Side-chain changes in a minibinder against chorismate mutase

The target is chorismate mutase from Maribacter.

Target sequence: MQTEAVYSSDLTFNLEIWKRELKFHLSELDMFQKKLEEIAGREDNGQSSLDLENFQNRILIERDAIGKLLHRCRAKLGNLHSADHYKNIDGQVQYEKRPLYDDLKHYIKLHYDFKEDIMEFFLKWL

Starting binder: SYEERIREIAARLREAPDNPEAAEFLIDALDGELRHIPDPDDPRARRLIAETEAIVAAIEARQAQ

Modelled complex:
Amino acid sequence: MQTEAVYSSDLTFNLEIWKRELKFHLSELDMFQKKLEEIAGREDNGQSSLDLENFQNRILIERDAIGKLLHRCRAKLGNLHSADHYKNIDGQVQYEKRPLYDDLKHYIKLHYDFKEDIMEFFLKWL
Amino acid sequence: SYEERIREIAARLREAPDNPEAAEFLIDALDGELRHIPDPDDPRARRLIAETEAIVAAIEARQAQ
């Protein structure tokens, strides 16, 4: 079951909350990237260089995933605006919810797994 | 949950080795989490914020010595 009848205002509110969360995670990734660059500037971190490369690659992957998820959230919001011209008397519309919601939940888990890993790395090498 | 994340970071800050860089990183991470709490006026959130800010203040005072 992939579609639900919802009020467009409720769906808009939920999508704006998701956008806020994704933007917060981008700011966290910016902080992590800056700290990785500080550690990379130290000459005595031989073993850490492999981990640094791995974490930097994971940040790039997350930034790409967030960018795609933000685009999908914005597109869904745009579709809600267009659907307002065709919605029923109650203001309800039919929207496919599950694929984006599932992808958001999957991404959130990956982000907090990454955050745990990178924070442990920072505590080891700072 | 945000509460679990905040309490975990705060615990690491209290137990971190004497390392100003690690403390600064953890404080910055806590500040981000505190500023992103969805309903900061909720009584449970207010207690968490107050407890966390007290821990940070104690660590910052120690770092200034």

All structures and outcomes here are computed predictions, and real binding may differ.

The first step is p.Ile9Leu + p.Phe25Asp. Binder Ile9, in helix 1, touches target Met119, while Phe25, in helix 2, lies against target Met31, Phe32, Lys35, Met119, Phe122 and Leu126. The pair is a large predicted loss for binding. No reliable pose emerges, plausibly because aspartate brings a charge into a mostly hydrophobic patch. The starting design remains the reference.

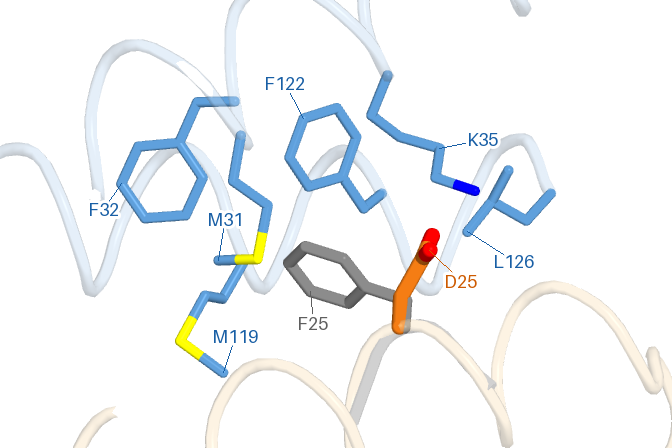
Overlaid on the reference pose, p.Phe25Asp is shown near target Met31, Phe32 and Phe122, with the old side chain gray, the new one orange and target residues blue. In every panel, a dashed line is a polar contact in that particular model; only those that persist from model to model count as bonds in the text.

Next comes p.Arg5Trp + p.Glu21Asp. Binder Arg5 rests on target Tyr112, near the like charge of Lys115; binder Glu21 pairs with target Arg42 and touches Leu126. Modeling suggests that the binder gains affinity, and this becomes the reference. Trp5 spreads across target Tyr112, Lys115, Glu116 and Met119, while Asp21 loses the salt bridge. A broad ring replacing a repelled charge may explain the gain, though neither mutation is tested alone.

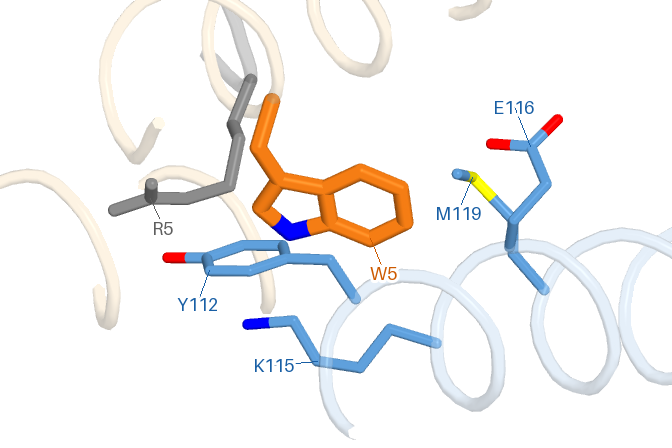
The mutation p.Arg5Trp beside target Tyr112, Lys115, Glu116 and Met119.

In p.Arg12Glu + p.Phe25Ile + p.Gly32Leu, Arg12 starts out paired with target Glu120 and against Met119 and Leu123, Phe25 contacts target Phe122 and Leu126, and Gly32 grazes target Phe24. With these mutations, predicted binding weakens sharply. The complex has no dependable pose; repulsion from target Glu120 and loss of the aromatic ring could both contribute.

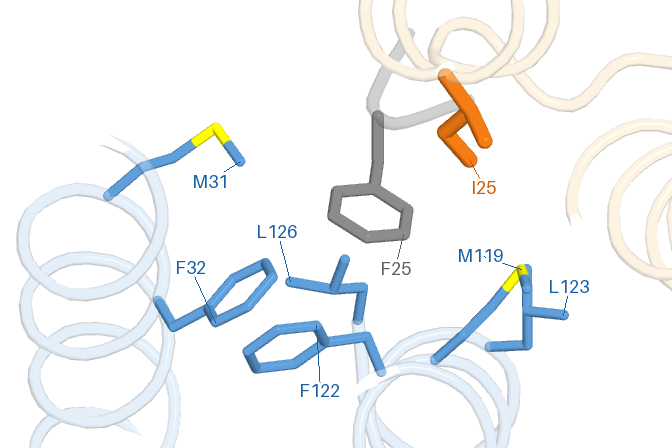
The mutation p.Phe25Ile, overlaid on the reference pose, near target Phe32, Phe122 and Leu126.

The following step, p.Glu4Arg + p.Ala29Ile, alters two residues lacking steady target contacts. Afterward, the binder is predicted to bind tighter, and both mutations are kept. Arg4 finds no steady partner, but Ile29 reaches target Met119, and binder Phe25 regains contact with target Met31 and Lys35. The larger aliphatic side chain may fill a gap along helix 2.

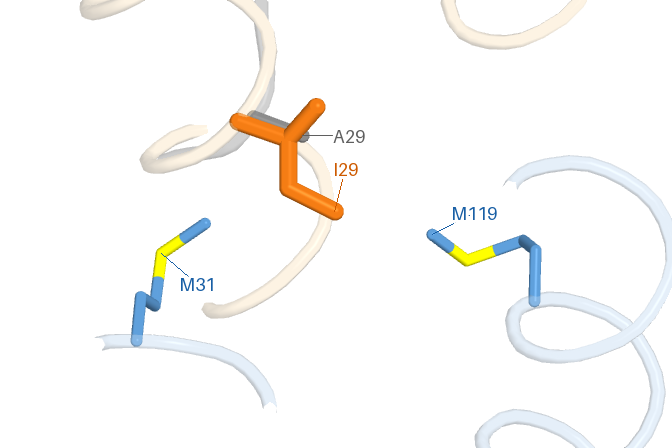
The mutation p.Ala29Ile beside target Met31 and Met119.

The mutation p.Arg12Pro replaces the arginine that pairs with target Glu120 and leans on Leu123. Here, predicted binding gets much worse. Pro12 holds no steady target contact and, lacking a backbone amide hydrogen, probably distorts helix 1.

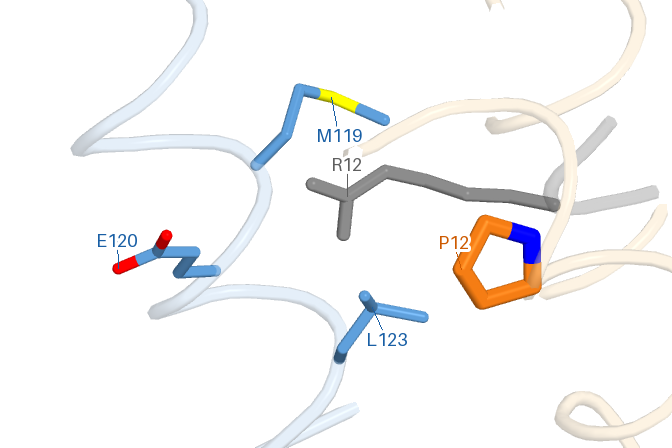
The mutation p.Arg12Pro near target Met119, Glu120 and Leu123.

Then comes p.Ile9Phe + p.Phe25Gln + p.Pro38Lys. Ile9 touches target Met119, Phe25 occupies its hydrophobic patch, and Pro38, in a loop, meets target Ile17. The combination is a heavy computed loss for binding. It cannot be docked with confidence. Polar glutamine seems a poor substitute for phenylalanine, although the other mutations may share responsibility.

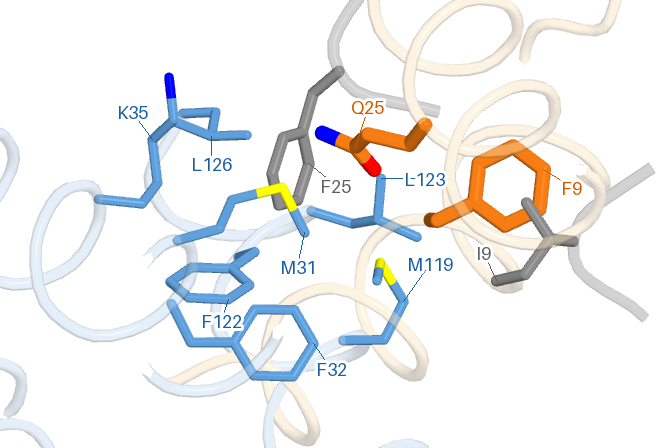
The mutations p.Phe25Gln + p.Ile9Phe, overlaid on the reference pose, near target Phe32, Met119 and Phe122.

In p.Ser1Ala + p.Arg12Met, the outgoing serine brushes target Tyr112, and the arginine engages target Glu120 and Leu123. Modeling suggests that the binder loses considerable affinity. Ala1 settles on target Tyr112, and Met12 trades the salt bridge for contact with target Met119 while keeping Leu123. These contacts do not readily explain so large a drop.

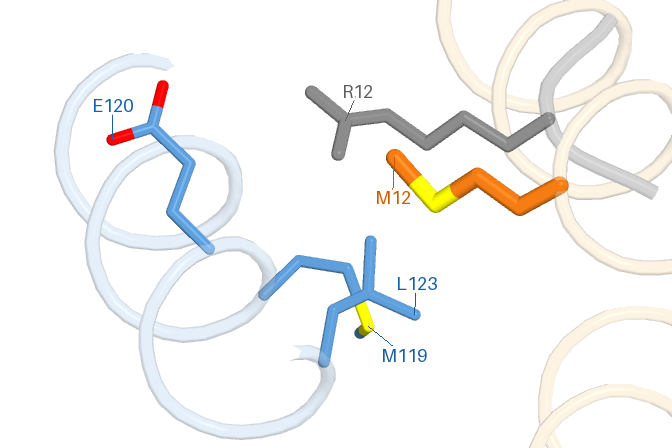
The mutation p.Arg12Met near target Met119, Glu120 and Leu123.

The step p.Ser1Tyr + p.Phe25Trp + p.Ile29Met enlarges the serine near target Tyr112 and the ring in the hydrophobic patch, and replaces the isoleucine on target Met119. With it, modeled binding weakens greatly. Tyr1 reaches target Ile108, Lys109 and Tyr112; Trp25 loses target Met31; Met29 moves to target Met31 and Phe32. Tryptophan may be too bulky here, but its effect is not isolated.

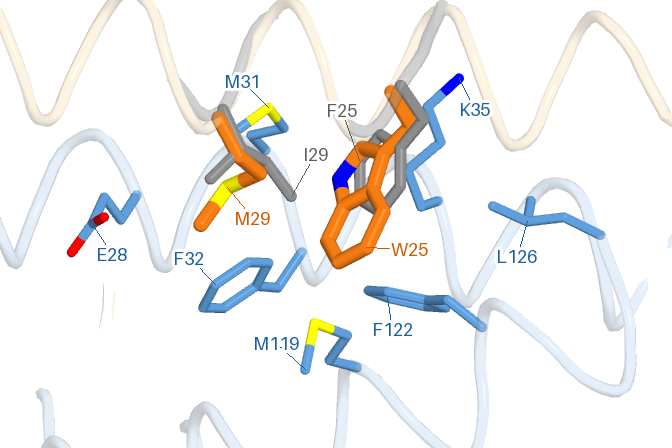
The mutations p.Phe25Trp + p.Ile29Met among target Met31, Phe32, Met119 and Phe122.

Next, p.Gly32Arg adds a side chain where helix 2 only skims target Phe24. After this mutation, the binder is expected to bind tighter, giving a new reference. Arg32 lies against target Phe24 and Met31, and binder Ile29 also reaches Met31. With no salt bridge seen, the benefit probably comes from packing by arginine's long stem, and perhaps from a steadier helix.

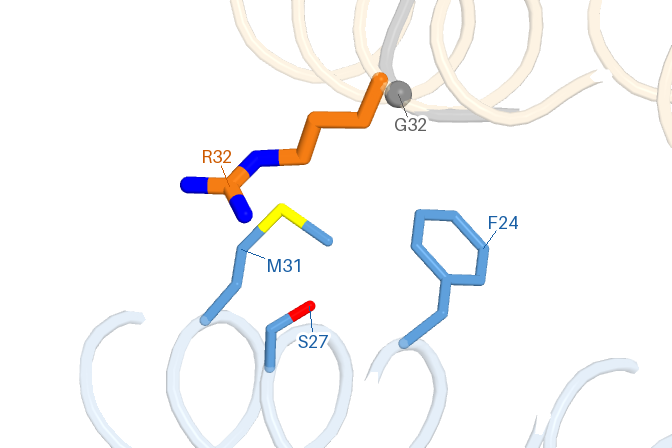
The mutation p.Gly32Arg beside target Phe24, Ser27 and Met31.

The pair p.Trp5Arg + p.Arg32Pro replaces the ring covering target Tyr112, Lys115, Glu116 and Met119, and the arginine on target Phe24 and Met31. Binding is predicted to get far worse. No trustworthy pose remains, consistent with lost packing on helix 1 and a proline disrupting helix 2.

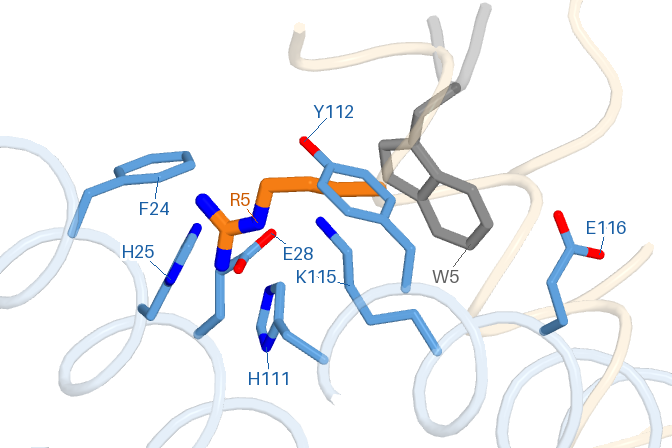
The mutation p.Trp5Arg, overlaid on the reference pose, near target Tyr112, Lys115 and Glu116.

In p.Arg12His + p.Phe25Trp + p.Ile29Val, the old residues all touch target Met119, with Arg12 also engaging target Glu120 and Leu123, Phe25 its usual patch, and Ile29 target Met31. The set is a major predicted loss for binding. His12 keeps only target Leu123, Val29 keeps only Met31, and Trp25 loses Met31 and Phe32. Again, tryptophan may fit the patch poorly.

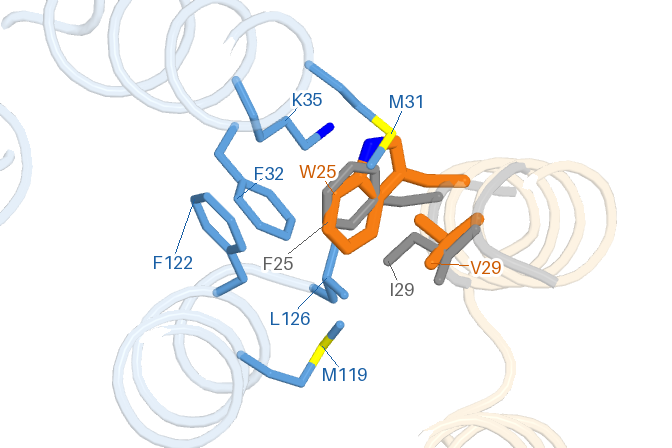
The mutations p.Phe25Trp + p.Ile29Val among target Met31, Phe32, Met119 and Phe122.

Then comes p.Ala16His + p.Asp21Glu + p.Ala22Leu. Loop residue Ala16 and Asp21 have no steady partners, and Ala22 just reaches target Leu126. Modeling suggests that the binder gains affinity, and all three enter the reference. His16 brushes target Leu123, Leu22 nestles against Leu123 and Leu126, and binder Glu21 recovers its salt bridge to target Arg42, despite nearby Glu38. Leucine's hydrophobic packing is a plausible contributor.

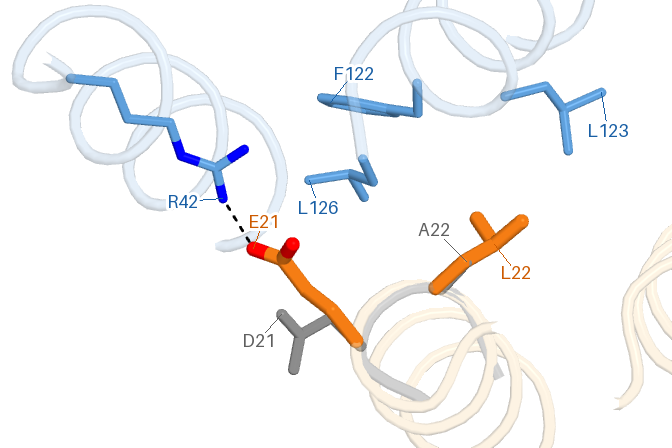
The mutations p.Ala22Leu + p.Asp21Glu beside target Arg42, Leu123 and Leu126.

The mutation p.Arg12Leu revisits the residue contacting target Glu120 and Leu123. With it, predicted binding holds steady, and the reference keeps arginine. Leu12 sits on target Met119 and Leu123, so packing may offset the missing salt bridge, which appears dispensable in this background.

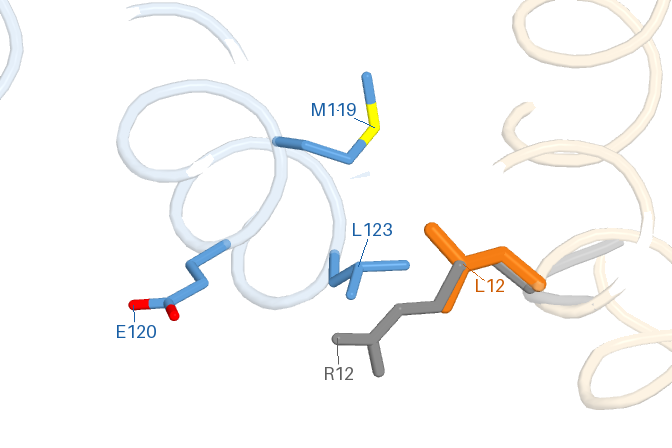
The mutation p.Arg12Leu near target Met119, Glu120 and Leu123.

In p.Glu21Phe + p.Leu26Gln, the outgoing glutamate engages target Arg42 and Leu126, and the leucine touches target Met119. After this step, the binder is predicted to bind much more loosely. The pose shifts: Phe21 meets target Glu38 and Arg42, Gln26 has no steady partner, and binder Trp5 leaves target Tyr112. A ring among charges and a polar group replacing leucine may both be unfavorable.

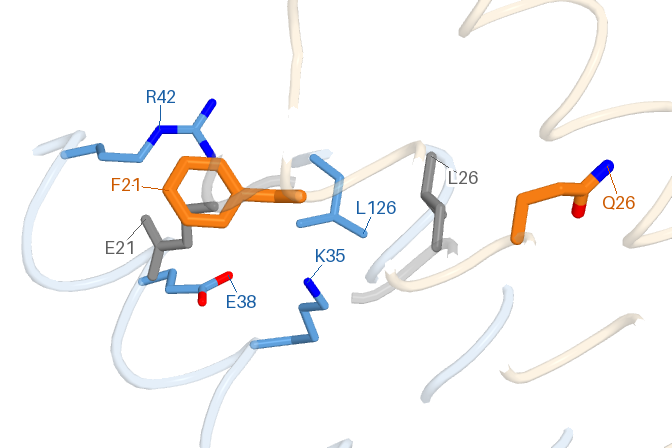
The mutations p.Glu21Phe + p.Leu26Gln near target Glu38, Arg42 and Leu126, with the old binder overlaid on the new pose.

The step p.Trp5Arg + p.Arg12Phe + p.His16Trp changes the residues on target Tyr112 and its neighbors, on Glu120 and Leu123, and at the edge of Leu123, respectively. Computed binding gets markedly worse. The binder docks differently, with Arg5 at target Glu21 and Phe24, Phe12 at Ile17 and Arg20, and Trp16 at Phe13. Losing Trp5 may help dislodge helix 1.

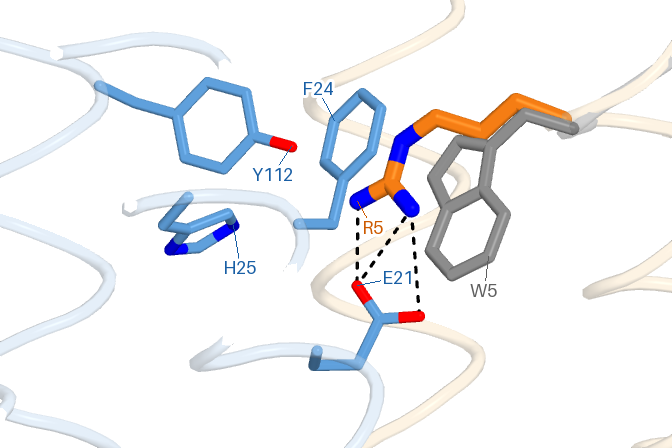
The mutation p.Trp5Arg near target Glu21, Phe24 and Tyr112, with the old binder overlaid on the new pose.

In p.Tyr2Phe + p.Glu21Ala, the tyrosine lightly touches target Tyr112, and the glutamate contacts target Arg42 and Leu126, near Glu38. The pair is predicted to be binding-neutral and is not kept. Phe2 touches as lightly, and Ala21 has no steady contact. The lost salt bridge may be balanced by relief from repulsion by target Glu38.

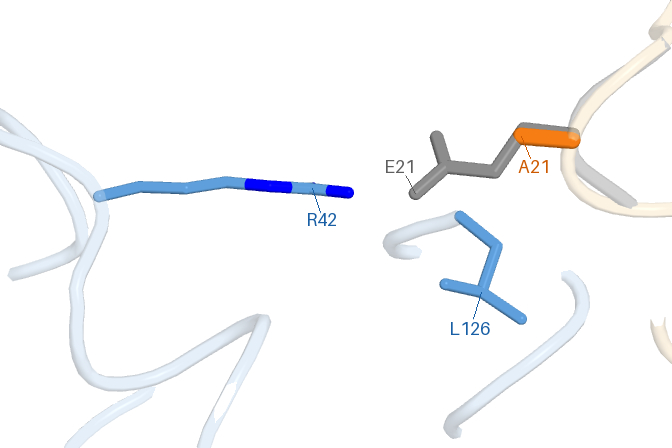
The mutation p.Glu21Ala near target Arg42 and Leu126.

The best design, predicted to bind far better than the start, carries p.Glu4Arg + p.Arg5Trp + p.Ala16His + p.Ala22Leu + p.Ala29Ile + p.Gly32Arg. In its confidently modeled interface, Arg4 now pairs with target Glu116.

Its sequence is: SYERWIREIAARLREHPDNPELAEFLIDILDRELRHIPDPDDPRARRLIAETEAIVAAIEARQAQ

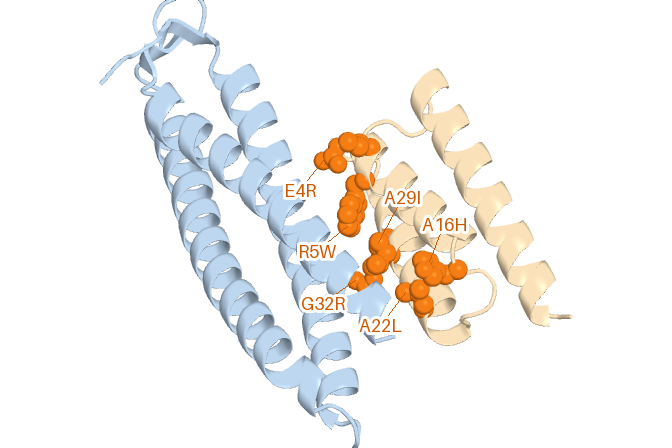
The final complex, with the target pale blue, the binder pale orange and side chains differing from the start as orange spheres.

For this target, the predictions favor packing along both binder helices: phenylalanine at 25 against target Met31, Phe32 and Phe122; tryptophan at 5 over target Tyr112 and Met119; aliphatic residues at 9, 22, 26 and 29 around target Met119, Leu123, Leu126 and Met31; and arginine at 32 along target Phe24. The salt bridges at binder positions 12 and 21 seem less essential, since leucine and alanine, respectively, are tolerated. The predictions disfavor helical prolines, a polar residue at 26, returning position 5 to arginine and replacing Phe25, though most of these changes are seen only alongside other mutations.